The target is the Cupin 2 conserved barrel domain-containing protein from Mycosphaerellales: MSHYITTHDAKGQSVYSNKTPTEPHTHLIPGGTLEILYSSHQFPPSLSTEADIDQYAHDRTHIMEGGICPPHGTAAAIVSFEPNAASVWHRTMSLDVMVILEGVTEAHLEGGEVRILKAGDSMVQRGTMHLWKNVTPGDGWAKAVAFASAIQQPFEIAGKTLGTEFKM

Our starting binder is a nanobody, numbered sequentially along its chain: QLQLVETGGGLVKPGGSLRLSCVVSGFTVRDYHMAWVRQAPGKELEWVSDIKTDAGTIYYADSVKGRFTISTDNAKNTLYLQMSSLKPEDTAVYYCARIDIYFMFAEFYWGQGTQVTVSS

The structures and effects on binding that follow are a model's predictions, plausible guesses rather than measurements.

We begin with F103->R and F108->L, both in the binder's CDR3. F103 sits against target L34, I68, V79 and A146, while F108 touches target M168. Computed binding goes down, so the starting design remains our template, the best design so far. The model cannot place this candidate reliably. A charge among hydrophobic side chains is a plausible problem, but either mutation could be responsible.

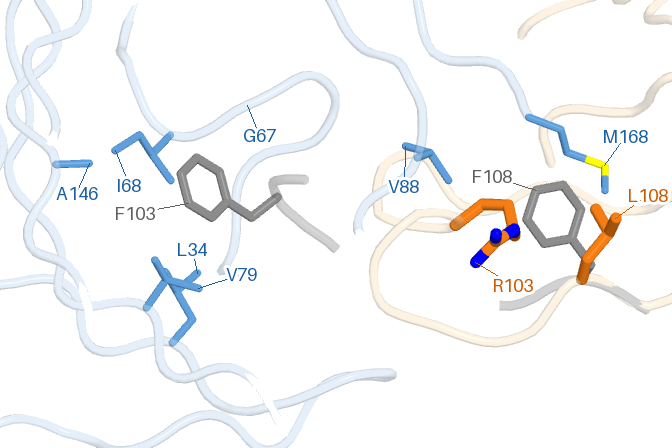
F103->R and F108->L are overlaid on the earlier pose near target L34, I68 and M168, with old side chains gray, new ones orange and target residues blue. Dashes in these pictures mark polar contacts in a single prediction; a bond that most other predictions lack is treated as absent in the text.

Next is M104->I. This CDR3 methionine touches target F81, S87, H90 and W132, and shares a backbone hydrogen bond with target V88. Predicted affinity stays about level, and we keep the template. The new contacts are uncertain, though one hydrophobic side chain may simply stand in for another.

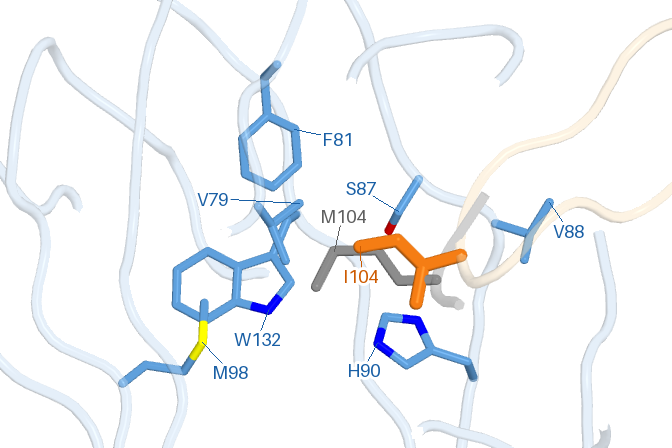
M104->I is shown with target F81, S87, H90 and W132.

One position along, F105->L replaces a ring that lies against target I29, P30, G31, F81, A86 and S87. The mutation is expected to hurt. We have no dependable structure to inspect, but leucine may be too small to span the same surface.

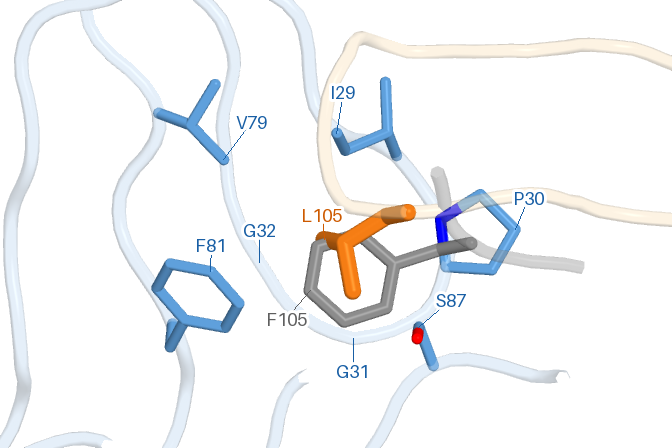
F105->L appears beside target I29, P30, F81 and S87.

Now we pair Y102->A with F105->Y. In the template, both CDR3 rings touch target I29 and P30. This candidate is less likely to bind, by the model, and its placement is unclear. The cost could come from removing one ring, from adding a hydroxyl to the other, or from both.

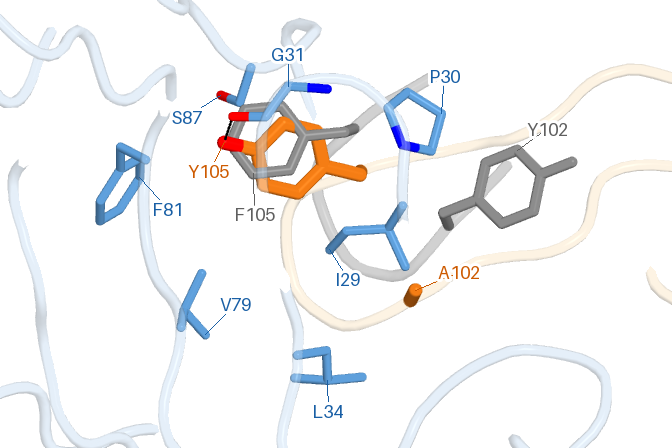
Y102->A and F105->Y are drawn with target I29, P30, L34 and F81.

In CDR1, H33->Y changes a histidine that has no consistent contact with the target. Predicted affinity rises, and this becomes the template. The tyrosine reaches target T164 and the binder shifts, bringing its Y32 against target E65 and its framework W47 against target E165 and F166. Binder M104 gives up target H90 and the hydrogen bond to target V88, and binder F105 leaves target A86. The gain may reflect the new seating as much as the longer side chain.

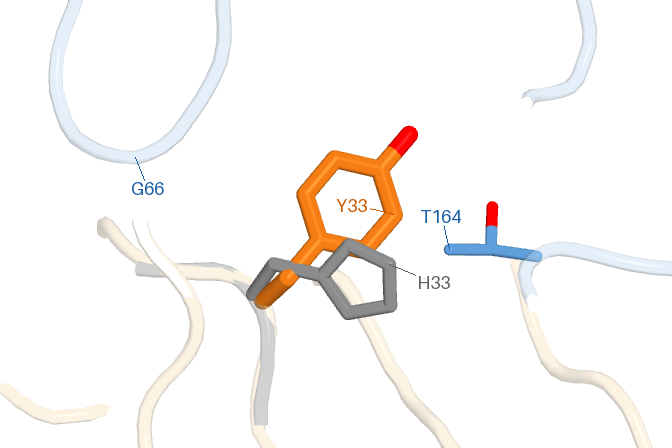
H33->Y is shown near target G66 and T164, with the old binder overlaid on the new pose.

Over in CDR2, we have A55->Y, where the alanine touches target P71. Computed binding goes up, so Y55 joins Y33 in the template. The new ring extends across target G67, P70 and P71. Binder Y33 now reaches target G67 too, and binder I101 forms a backbone hydrogen bond with target G66. Aromatic faces fit well against proline and glycine, so the tyrosine probably helps settle the binder onto this loop.

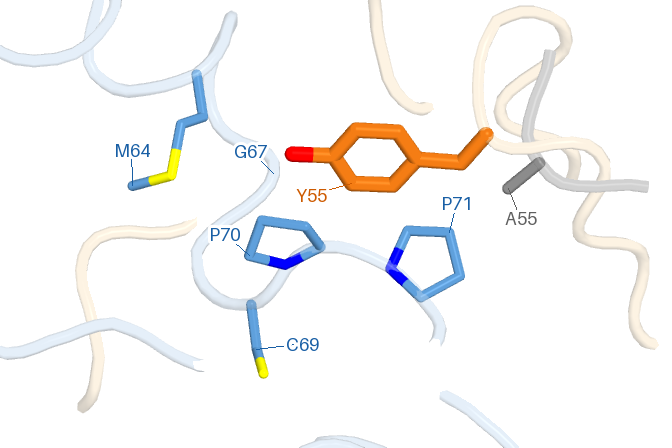
A55->Y faces target G67, C69, P70 and P71.

What about Y55->L, which trades that ring on target G67, P70 and P71 for a branched chain? It is predicted to weaken binding. Leucine retains only P71. Binder K52 and Y102 pick up target G66 and M64, respectively, but binder Y33 loses target G67 and the I101 hydrogen bond disappears. Hydrophobicity alone seems a poor substitute for a broad, flat face.

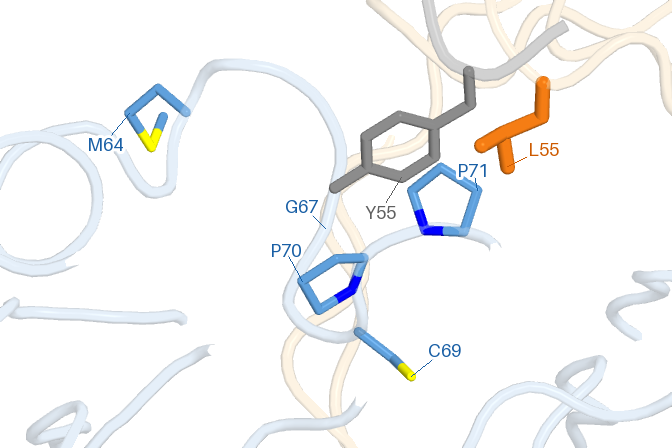
Y55->L is seen against target G67, P70 and P71.

The next candidate combines F103->Y and M104->I. Here F103 contacts target L34, I68, A77, V79, A146 and A148, and M104 contacts target V79, F81, S87, M98 and W132. Predicted affinity falls. The tyrosine loses A77 and A148, the isoleucine exchanges target M98 for H90, and the hydrogen bond to target G66 is gone. Since M104->I was neutral earlier, I suspect the hydroxyl in a nonpolar pocket, though this pair cannot establish that.

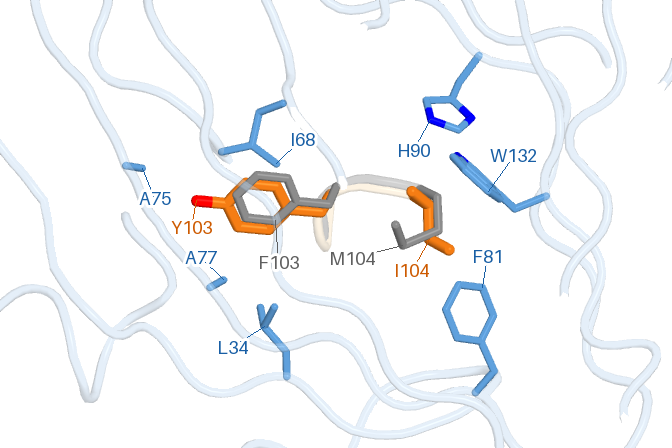
F103->Y and M104->I lie among target L34, I68, F81 and W132.

Consider Y55->E together with F103->W, changing both the ring on the target's proline loop and the ring in that pocket. Computed binding drops sharply. Glutamate holds only target P71. Tryptophan reaches target A75 but loses L34 and V79, and the hydrogen bond to target G66 again disappears. Poorer loop coverage and an oversized pocket residue could each contribute.

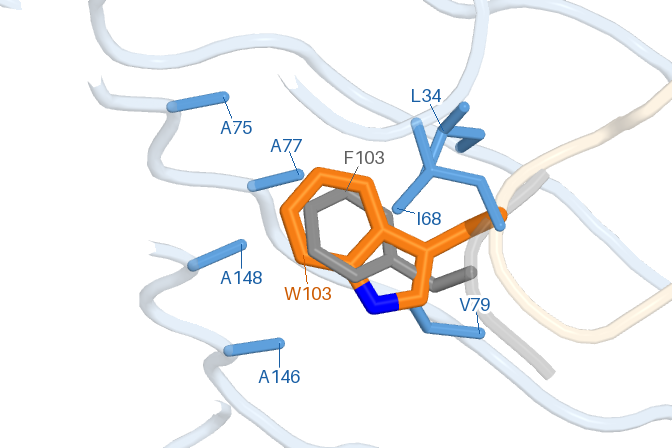
F103->W is surrounded by target I68, A75, A77, A146 and A148.

With K52->H, we alter a CDR2 lysine that rests on target G67. The model makes this candidate less likely to bind. Histidine merely grazes target E65 and G66, and binder Y55 slips off target G67. Lysine's reach, and perhaps its positive charge near the target's E65, may suit this spot better.

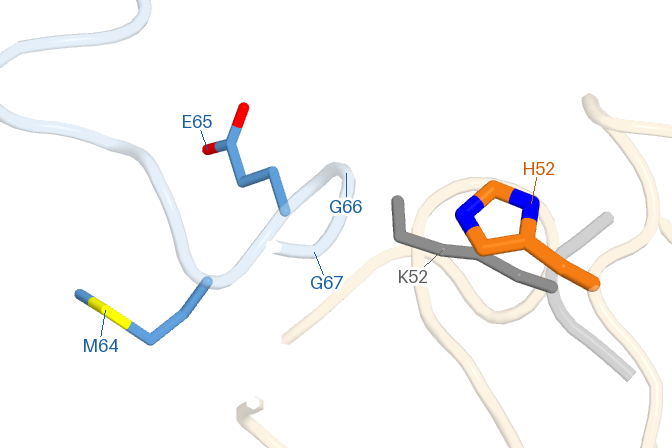
K52->H sits alongside target E65, G66 and G67.

Then comes F103->V on its own, replacing the ring that stretches from target L34 and I68 to A146 and A148. Predicted affinity falls steeply. Valine touches only target V79. Although binder K52 gains a hydrogen bond to the backbone of target E65, binder Y33 and Y55 both lose target G67. The likely explanation is an underfilled pocket, with consequences for the neighboring loop.

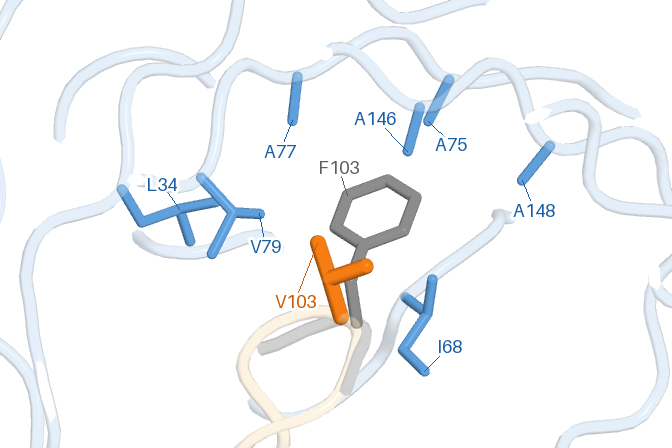
F103->V is shown amid target L34, I68, V79 and A146.

Our next pair, both in CDR3, is M104->I and E107->R. The methionine lies against target V79, F81, S87, M98 and W132, and the glutamate against target P30. Together they are predicted to strengthen binding, and both enter the template. Isoleucine keeps those partners except S87, arginine still touches P30, and binder F103 loses target A148. These contacts do not explain the gain. The earlier neutral result for M104->I hints at the charge reversal, but it came from a different template, and E107->R is not tested alone.

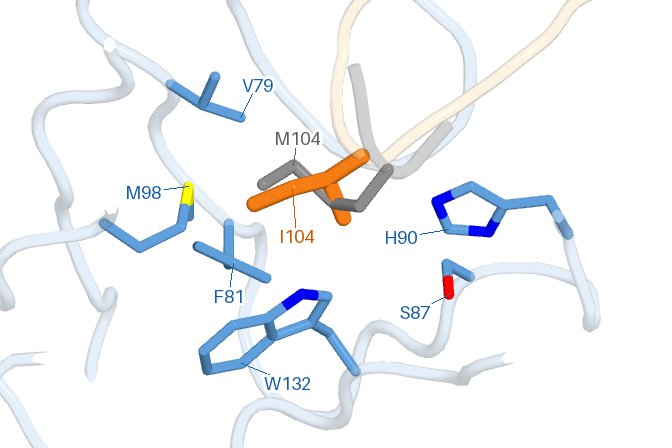
M104->I is drawn among target V79, F81, M98 and W132.

Back in CDR1, Y32->H changes a tyrosine that leans on target E65. This is expected to hurt a great deal. Histidine still touches E65, but binder D31 no longer does, and binder Y33 and K52 come away from target G67. New framework contacts, binder L45 with target M168 and binder D62 with target K160, apparently do not compensate. The larger ring may help position its neighbors against the loop.

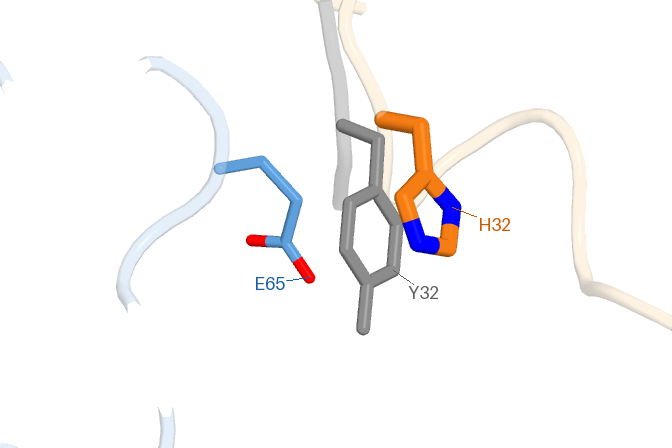
Y32->H appears next to target E65.

Now take I104->H, where the isoleucine nestles against target V79, F81, M98 and W132. Computed binding goes far down. Histidine makes hydrogen bonds to target H130 and W132, plus one through its backbone to target S87, yet it loses V79 and F81. Elsewhere, binder D31 and D54 end up near the like charge of target E65. The new hydrogen bonds probably cannot repay the cost of burying a polar ring and giving up hydrophobic packing.

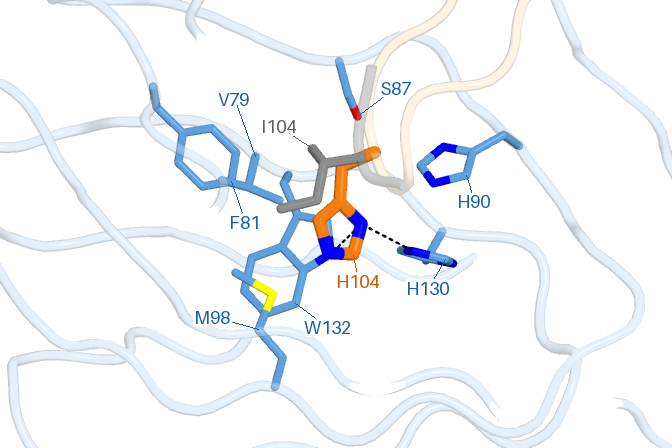
I104->H is pictured with target V79, F81, S87, H130 and W132.

In CDR2, Y59->N replaces a ring lying along target L162 and G163. This candidate is much less likely to bind, by the model. No trustworthy pose emerges, so we can only infer that a short, polar amide fails to cover this stretch of the target.

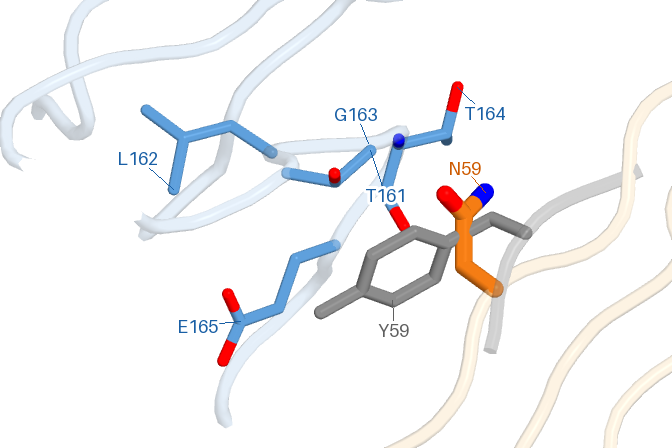
Y59->N is displayed beside target L162, G163 and T164.

We turn to F103->N. In the current template, the phenylalanine touches target L34, I68, A75, A77 and A146. The mutation is predicted to weaken binding greatly. Asparagine contacts only target V79, while binder W47 loses target M168 and binder Y55 loses target G67. Since nonpolar valine also fares badly, lost bulk is the likely common cause, and polarity may add to it.

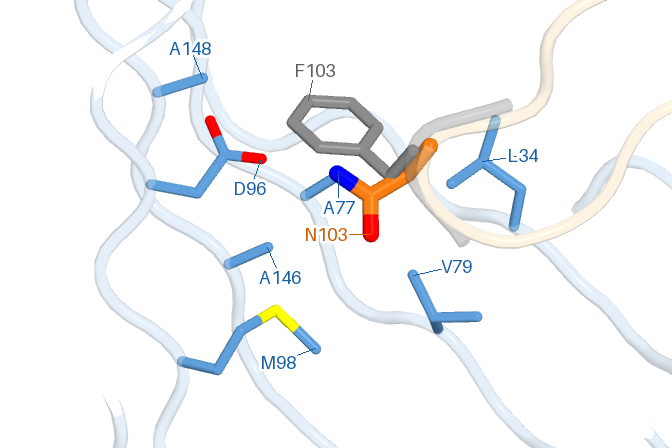
F103->N is set among target L34, A77, V79 and A146.

Another candidate joins Y55->M with I101->N. Y55 covers target G67, C69, P70 and P71, while I101 in CDR3 touches target I68, T92 and F166 and makes the backbone hydrogen bond to target G66. Predicted affinity falls a long way. Methionine keeps only P71, asparagine keeps only F166, and the hydrogen bond is lost. Both mutations plausibly loosen the hold on the same loop, and we cannot separate their shares.

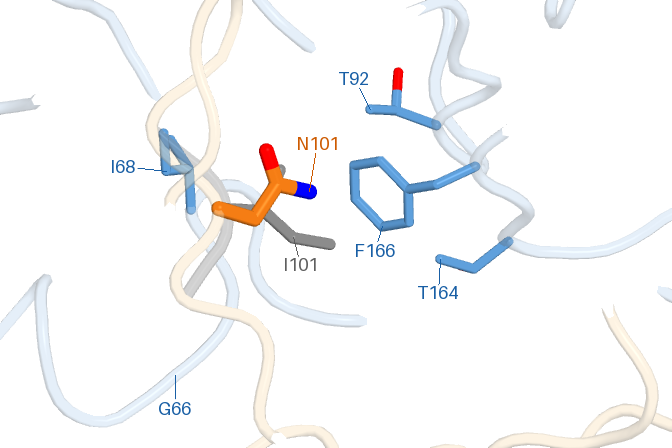
I101->N is shown with target G66, I68, T92 and F166.

The best design overall carries H33->Y, A55->Y, M104->I and E107->R. By the model, it is far more likely to bind than the starting nanobody, although confidence in its interface is only moderate.

Here is its sequence: QLQLVETGGGLVKPGGSLRLSCVVSGFTVRDYYMAWVRQAPGKELEWVSDIKTDYGTIYYADSVKGRFTISTDNAKNTLYLQMSSLKPEDTAVYYCARIDIYFIFARFYWGQGTQVTVSS

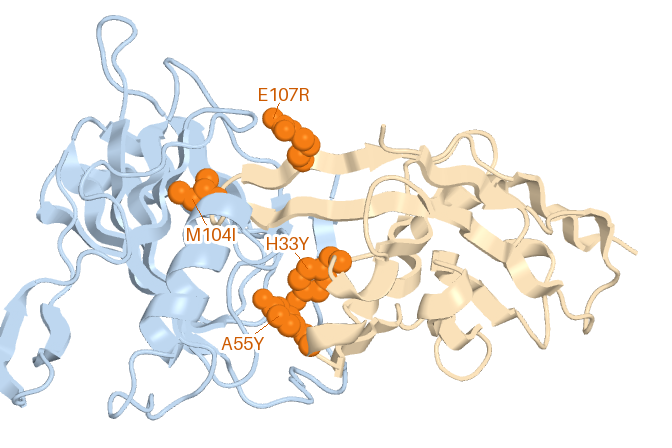
The whole complex shows the target in pale blue and the binder in pale orange, with side chains changed from the start as orange spheres.

So what does this target want? The predictions favor a hydrophobic CDR3 running from binder I101 to F105. Position 103 does best with phenylalanine, in the pocket lined by target L34, I68 and A146. Position 104 accepts methionine or isoleucine against target F81 and W132, and 105 prefers phenylalanine to leucine. Arginine at 107 is favored in combination with isoleucine at 104.

Around that core, the predictions favor tyrosines on the target's loops: binder Y32 on target E65, Y33 on G67 and T164, Y55 on P70 and P71, and Y59 on L162 and G163. They also favor keeping binder K52 and the backbone hydrogen bond from binder I101 to target G66. They argue against shrinking those rings and against polar replacements in the hydrophobic core, even when a replacement brings new hydrogen bonds.